# A nanobody against bacterial glycerol-3-phosphate cytidyltransferase

Target, glycerol-3-phosphate cytidyltransferase: MKKYRVGYTTGVFDMFHVGHLNILRKAKEQCDYLIVGVSTDELVREYKNKTPIIPFEERSEIVRSIDCVDKVIPQVNRDKYEAWKELKFDVMFVGDDWKGKPLFMKVEDDFRKVGVEVVYFPYTKDTSSTILREKLSVL

Starting nanobody, numbered sequentially along its chain: EVKLVESGGGLVQPGGSLRLSCAASGSISNFYVMGWYRQTPGKQRDLVADIFISGYTDYGDSVKGRFTISRDNTKNTVYLQMNSLKPEDTAVYYCYGLTLDMEDYWGQGTQVTVSS

Computed backbone of the complex, before any changes:
Amino acid sequence: MKKYRVGYTTGVFDMFHVGHLNILRKAKEQCDYLIVGVSTDELVREYKNKTPIIPFEERSEIVRSIDCVDKVIPQVNRDKYEAWKELKFDVMFVGDDWKGKPLFMKVEDDFRKVGVEVVYFPYTKDTSSTILREKLSVL
Amino acid sequence: EVKLVESGGGLVQPGGSLRLSCAASGSISNFYVMGWYRQTPGKQRDLVADIFISGYTDYGDSVKGRFTISRDNTKNTVYLQMNSLKPEDTAVYYCYGLTLDMEDYWGQGTQVTVSS
Repeated sequence: MKKYRVGYTTGVFDMFHVGHLNILRKAKEQCDYLIVGVSTDELVREYKNKTPIIPFEERSEIVRSIDCVDKVIPQVNRDKYEAWKELKFDVMFVGDDWKGKPLFMKVEDDFRKVGVEVVYFPYTKDTSSTILREKLSVL
Repeated sequence: EVKLVESGGGLVQPGGSLRLSCAASGSISNFYVMGWYRQTPGKQRDLVADIFISGYTDYGDSVKGRFTISRDNTKNTVYLQMNSLKPEDTAVYYCYGLTLDMEDYWGQGTQVTVSS
């Protein structure tokens, strides 16, 4: 038995690379069942005003093929509490660039009330899809 | 101890309907998710549909809009209503359950054949 039964994490996972894989592996080390929410193209357009390079269906298929991922669902909005009501996870894994920000302090408070822990992972922007897009744009 | 027993498979014509049932012999309240997978010879099992303890449902792309999963806690049973059946739906259908203790269980499977 690992520390948590059901874990949840979200991301765009555009142009999947080893940084994505490492985050998923670290999450799975802490939970018996890992659910990954993959952002839909529509969601990313709404809050980032950009379209992912790889379509949602293909990004989901790639993530579903990773052996440490137990379930992939579409992430259609950013409401973390609603996701919990649907999935009843015990832990949410988040990149540490969100730690201490007011939005996520609210998320931590709401989840504490229902016994859900928020765990932050080290994350650097150096391996992000943003960096890959920049490299592609100067080719 | 938990056993999952499928019923309702069989032969049906294209465009027809079938209703699969999976009865759990243990307490159904112990399942975090229950559902159905299907397998054709030489291929891996594919998700058809599942239903979480909360009532949240997920469907394989090829069955969306045609199949409906539901559960009846009073009968410890999960159902799969299959409408508008196609020859491509021919497979062995397996009931699946994952408990709150993260133990998985599989039924023995029931054959569904869609053929004229």

All structures and outcomes described here were computed, and none was measured in the laboratory.

## CDR2 and CDR3 along the target's strands and helix

The first variant, p.Ser54Gly with p.Tyr56Phe, was predicted to be better than its parent, the starting nanobody. In CDR2, Ser54 had hydrogen-bonded to the backbone of target Glu86 and rested against Glu86 and Lys88, whereas glycine only grazed this end of the helix. Phe56 kept the tyrosine's packing against target Ile73, Glu86 and Leu87, and binder Ile53 gained contact with target Lys88. A more flexible turn or a less polar ring may have improved the fit. Both mutations were carried forward.

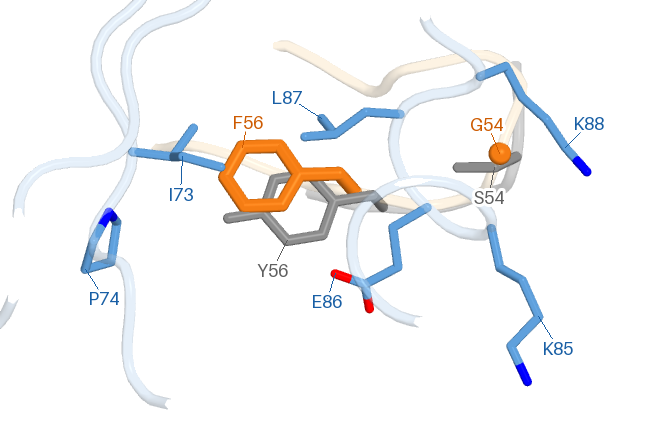
The p.Tyr56Phe and p.Ser54Gly sites, with old side chains gray, new ones orange, and target residues including Ile73, Glu86, Leu87 and Lys88 blue. In every panel, a dashed line is a polar contact in that particular model; the description keeps to bonds found in a majority of the models.

The variant combining p.Asp50Ser, p.Phe52Met, p.Asp58Glu and p.Leu98Gly was predicted to bind far less tightly than the parent. Binder Asp50 and Asp58 had both formed salt bridges with Lys71 on a target strand, while Phe52 and Leu98 had lain against target Tyr33. The variant could not be placed reliably, perhaps because it gave up a charge, a ring and a hydrophobic side chain at once.

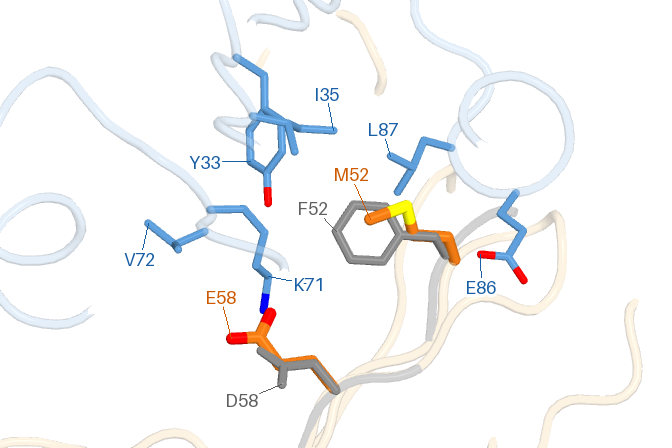
The p.Phe52Met and p.Asp58Glu mutations laid onto the parent's pose, near target Tyr33, Lys71 and Leu87.

The pair p.Asp50Thr and p.Phe56Trp was computed to destabilize binding greatly, and no dependable complex emerged. Threonine could not replace the charge that Asp50 had offered target Lys71, and tryptophan may have been too large for the spot Phe56 had occupied beside target Ile73 and Leu87.

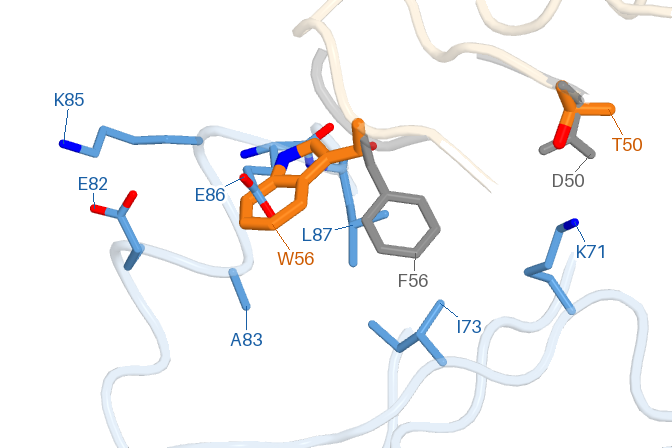
The p.Phe56Trp and p.Asp50Thr mutations laid onto the parent's pose, near target Lys71, Ile73 and Leu87.

Against the parent, p.Asp58Trp with p.Met102His was predicted to be far worse. The first mutation removed an acidic partner of target Lys71. The second put a polar ring in CDR3 where flexible methionine had fitted against target Arg5, Asp32 and Tyr33. Either could have been responsible, and the new contacts remained uncertain.

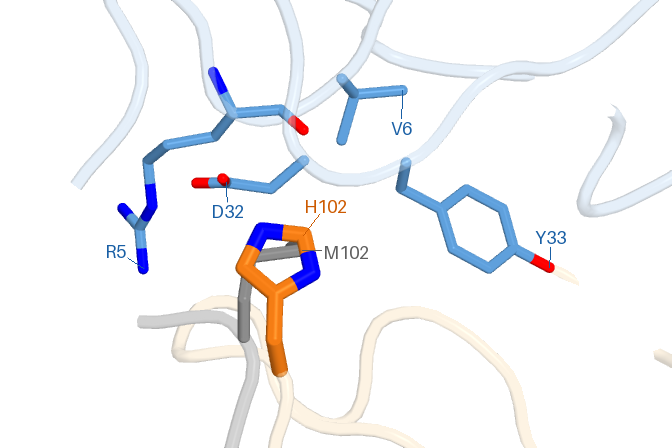
The p.Met102His site with target Arg5, Val6, Asp32 and Tyr33.

The p.Asp50Pro and p.Asp101Ser variant was expected to bind much more weakly than the parent. The two aspartates had made salt bridges in different parts of the interface, Asp50 with target Lys71 and Asp101 with target Arg5. Losing these charges, or constraining the backbone with proline, might explain why no clear binding mode was found.

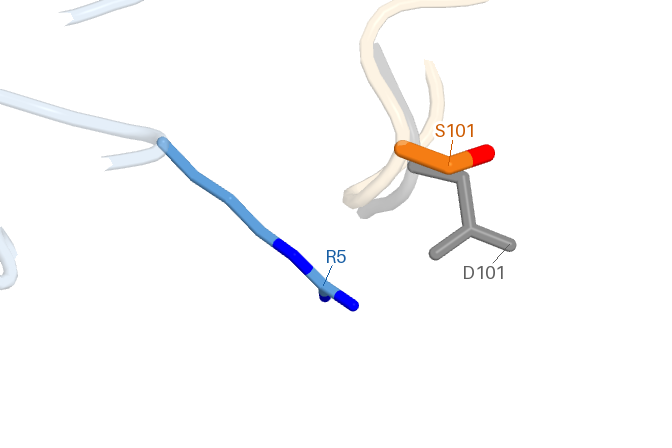
The p.Asp101Ser mutation laid onto the parent's pose, beside target Arg5.

Together, p.Gly54Arg and p.Phe56Gln were modelled as strongly destabilizing for binding, and the nanobody's position became uncertain. Glutamine withdrew the aromatic surface that had covered target Ile73 and Leu87. Arginine added bulk and positive charge where glycine had brushed target Lys85 and Lys88, possibly causing repulsion.

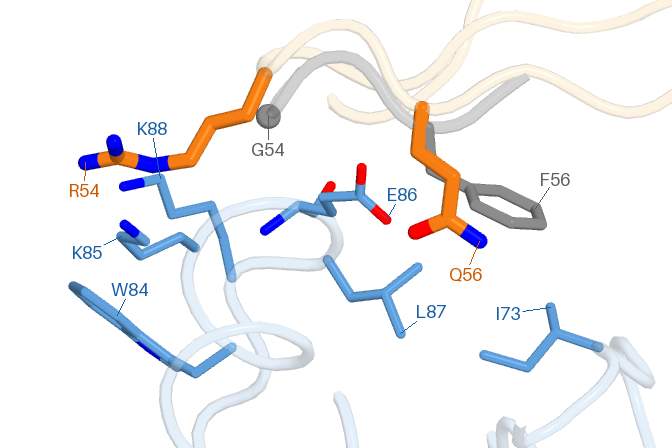
The p.Phe56Gln and p.Gly54Arg mutations laid onto the parent's pose, near target Ile73, Lys85, Leu87 and Lys88.

The combination of p.Phe52Tyr and p.Phe56Tyr was predicted to be worse than the parent. Binder Tyr52 gained a hydrogen bond to target Tyr33 and still lay against Tyr33 and Lys71, but lost the phenylalanine's contact with Leu87. Binder Tyr56 kept the same partners as Phe56. A hydroxyl must shed water to enter an interface, and the new bond may not have repaid that cost.

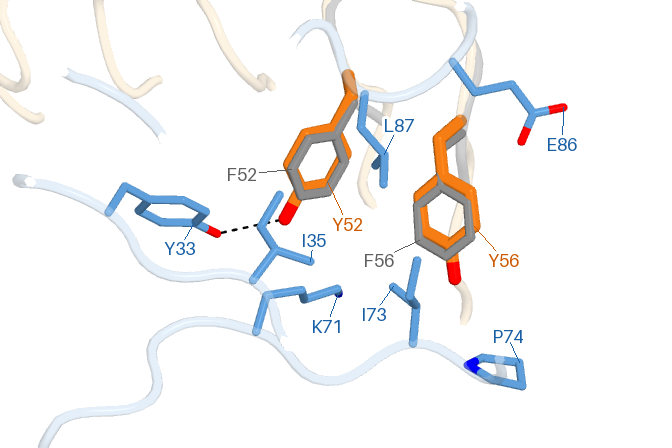
The p.Phe52Tyr and p.Phe56Tyr sites with target Tyr33, Lys71, Ile73 and Leu87.

The variant bearing p.Phe56Pro, p.Leu98Asn, p.Leu100Val and p.Asp101Asn was predicted to bind far less tightly than the parent. It gave up the ring facing target Ile73 and Leu87, the leucine against target Tyr33 and the charge paired with target Arg5. Binder Leu100 had bonded to that arginine through its backbone, as valine in principle could. No trustworthy structure resulted, and the effects could not be separated.

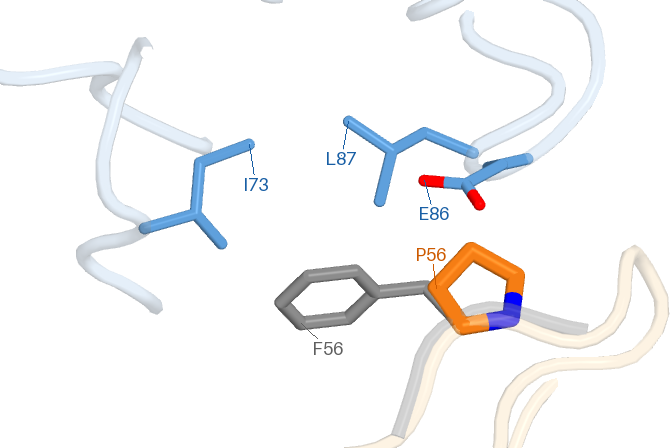
The p.Phe56Pro mutation laid onto the parent's pose, near target Ile73, Glu86 and Leu87.

The set p.Phe56Trp, p.Asp58Glu, p.Leu98Tyr and p.Asp101Ser was computed to be highly destabilizing for binding. Larger side chains replaced those facing target Ile73, Lys71 and Tyr33, while serine removed the salt bridge to target Arg5. Crowding was plausible, although the predicted arrangement was too doubtful to show it.

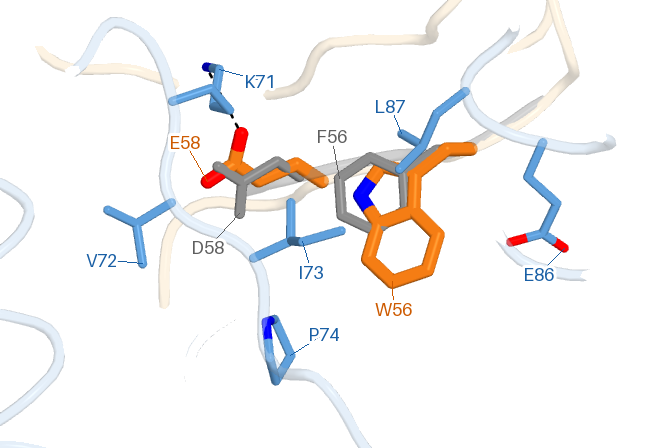
The p.Phe56Trp and p.Asp58Glu sites with target Lys71, Ile73, Glu86 and Leu87.

Relative to the parent, a variant with p.Asp50Thr, p.Gly54Ser, p.Leu100Val and p.Asp101Phe was predicted to be much worse, and it found no convincing orientation. Serine at binder position 54 had been compatible with the starting complex, so suspicion fell more on the loss of the acids paired with target Lys71 and Arg5.

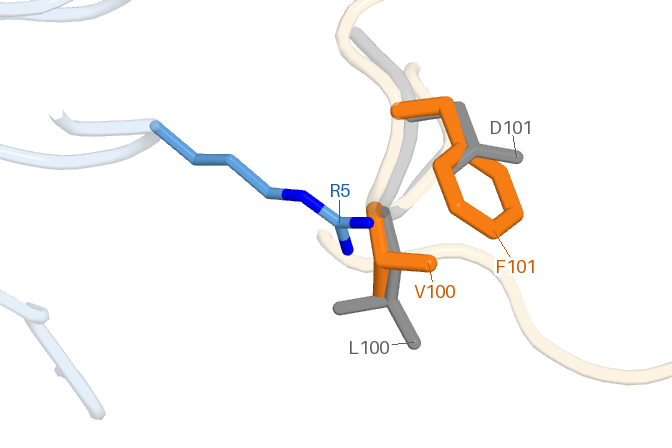
The p.Asp101Phe and p.Leu100Val mutations laid onto the parent's pose, beside target Arg5.

## The aromatic residues of CDR1 and CDR2 and their acidic neighbours

The p.Phe52Trp and p.Asp58Ser variant was expected to bind far more weakly than the parent, and its contacts could not be assigned. Binder Phe52 had sat among target Tyr33, Lys71 and Leu87, and Asp58 had paired with the same lysine. Enlarging the ring while removing the acid may have disturbed both the packing and the charge balance around that residue.

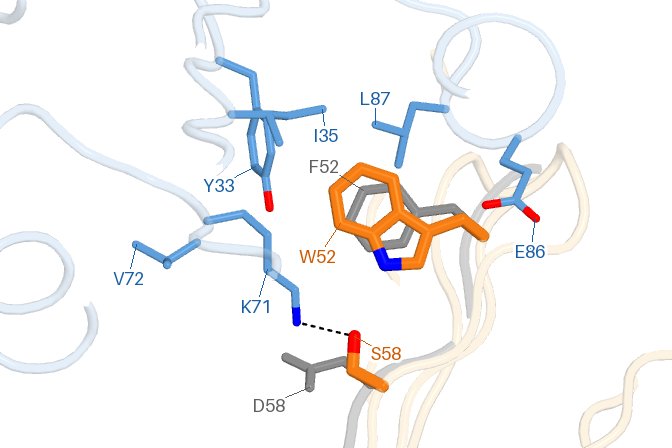
The p.Phe52Trp and p.Asp58Ser sites with target Tyr33, Ile35, Lys71 and Leu87.

The pair p.Tyr32Phe and p.Phe56Tyr was modelled as destabilizing for binding. In CDR1, Phe32 still lay against target Val6 and Tyr33, but lacked the hydroxyl that had bonded to the backbone of target Leu87. Binder position 56 kept its partners. The lost bond offered a reasonable explanation, although p.Phe56Tyr had also appeared in an earlier unfavorable pair and may have contributed.

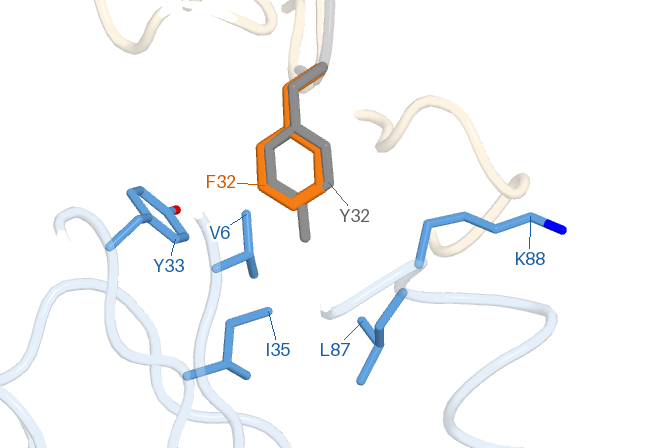
The p.Tyr32Phe site with target Val6, Tyr33, Ile35 and Leu87.

Compared with the parent, p.Asp50Phe with p.Phe52Gln was predicted to be far worse and yielded no reliable complex. A hydrophobic ring replaced an acid paired with target Lys71, and a polar amide replaced the ring against target Tyr33 and Leu87. Each position probably received chemistry ill suited to its surroundings.

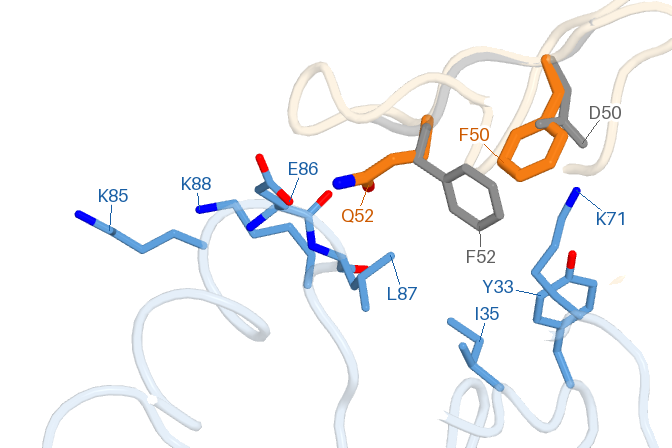
The p.Phe52Gln and p.Asp50Phe mutations laid onto the parent's pose, near target Tyr33, Lys71 and Leu87.

The p.Asp50Leu and p.Phe56Ile variant was predicted to bind much less tightly than the parent, with its placement unresolved. Leucine resembled aspartate in shape but offered target Lys71 no charge, and isoleucine lacked the flat face that had met target Ile73 and Leu87. Every replacement of binder Asp50 had fared very poorly, though always alongside other mutations.

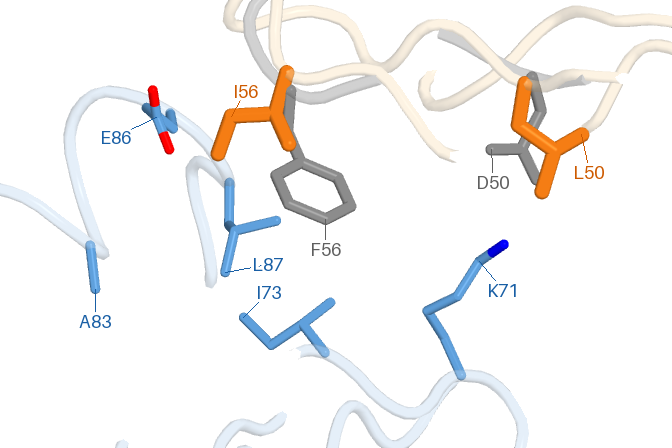
The p.Phe56Ile and p.Asp50Leu mutations laid onto the parent's pose, near target Lys71, Ile73 and Leu87.

## Flanking positions and the target's Arg5 and Lys88 loops

Together, p.Thr57Lys and p.Thr99Ser were computed to stabilize binding relative to the parent. Neither position 57 in CDR2 nor position 99 in CDR3 touched the target consistently, before or after mutation, so the contacts did not explain the gain. Both mutations joined Gly54 and Phe56 in the new parent.

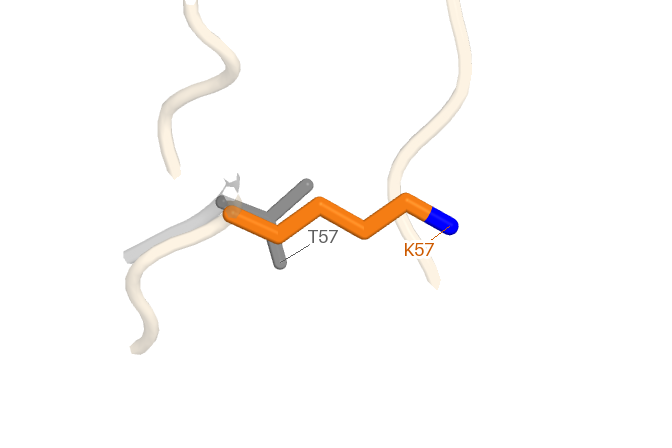
The p.Thr57Lys site, with no target residue near enough to be drawn.

The variant carrying p.Val33Ile, p.Leu100Lys, p.Asp101Glu and p.Met102Leu was predicted to bind more tightly than that parent. In CDR1, binder Ile33 packed against target Tyr33, which the smaller valine had scarcely reached. In CDR3, Lys100 preserved the backbone hydrogen bond to target Arg5, and Glu101 made a backbone bond to that arginine in place of the earlier salt bridge. Leu102 kept the methionine's contacts with target Asp32 and Tyr33 but met Arg5 instead of Val6.

Elsewhere, binder Tyr32 exchanged target Tyr33 for Ile35, and binder Phe52 gained target Ile35 and Ile73. Fuller hydrophobic packing across the strands may have produced the improvement, though no mutation was tested alone. All four were carried forward.

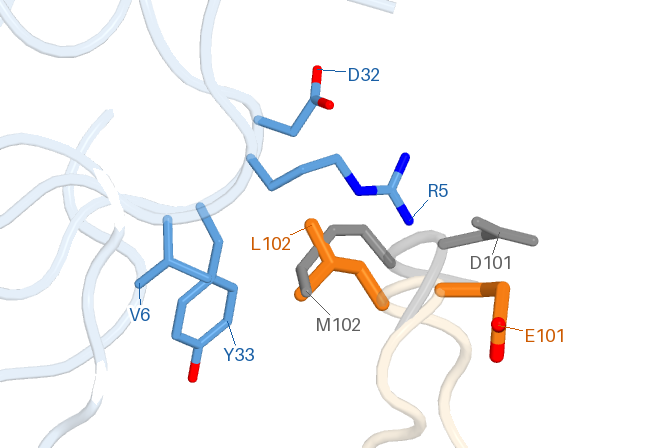
The p.Met102Leu and p.Asp101Glu sites with target Arg5, Val6, Asp32 and Tyr33.

The pair p.Gly54Tyr and p.Phe56Leu was modelled as destabilizing for binding, and the parent was retained. Tyr54 packed against target Glu86 and Lys88, which glycine had only skimmed. Leu56 kept the phenylalanine's packing partners but lost a hydrogen bond that, in this parent, joined its backbone to that of target Glu86. Binder Ile53 also lost target Lys88, and binder Lys100 lost its bond to target Arg5, suggesting that the nanobody had shifted.

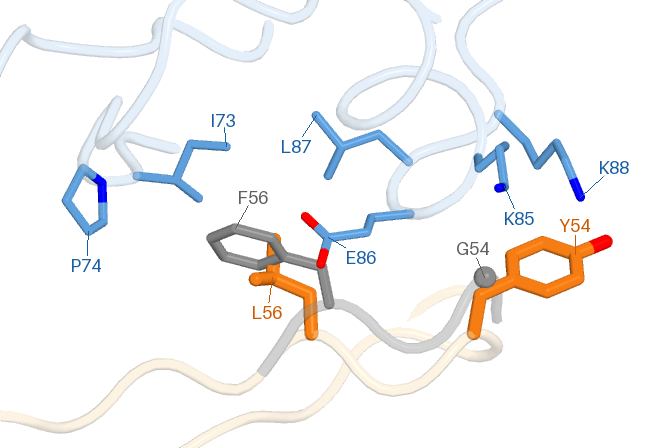
The p.Phe56Leu and p.Gly54Tyr sites with target Ile73, Glu86, Leu87 and Lys88.

## The interface as a whole

The best design carried p.Val33Ile, p.Ser54Gly, p.Tyr56Phe, p.Thr57Lys, p.Thr99Ser, p.Leu100Lys, p.Asp101Glu and p.Met102Leu. It was predicted to be far better than the starting nanobody, with a confidently modelled interface.

Final sequence: EVKLVESGGGLVQPGGSLRLSCAASGSISNFYIMGWYRQTPGKQRDLVADIFIGGFKDYGDSVKGRFTISRDNTKNTVYLQMNSLKPEDTAVYYCYGLSKELEDYWGQGTQVTVSS

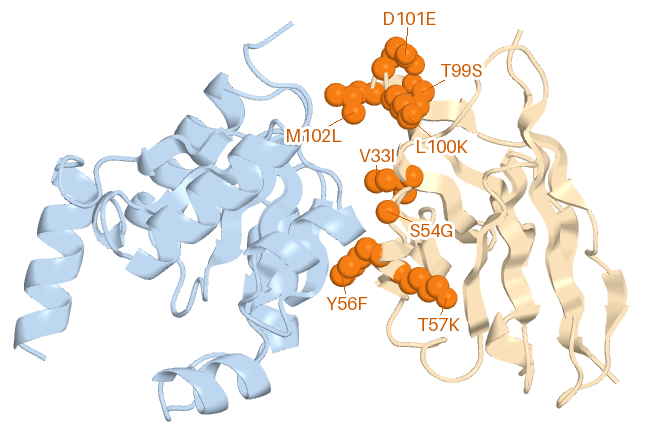
The whole final complex, with the target pale blue, the binder pale orange and side chains that differ from the start as orange spheres.

The predictions favored a binder that covered the hydrophobic surface of target Val6, Tyr33, Ile35, Ile73 and Leu87 while pairing Lys71 with acids. On the binder, this meant aspartates at 50 and 58, phenylalanines at 52 and 56, a tyrosine at 32 able to bond to the target backbone, and aliphatic side chains at 33, 53, 98 and 102. Glycine was preferred at 54, and Lys57 and Ser99 helped as a pair for no evident reason. Positions 100 and 101 could hold target Arg5 through their backbones, so a salt bridge there appeared dispensable.

Because mutations always came in groups, the warnings for individual positions remained inferences. The predictions disfavored variants that removed either acid facing target Lys71, put bulk at binder position 54, or replaced Phe52 or Phe56 with larger, more polar or nonaromatic side chains.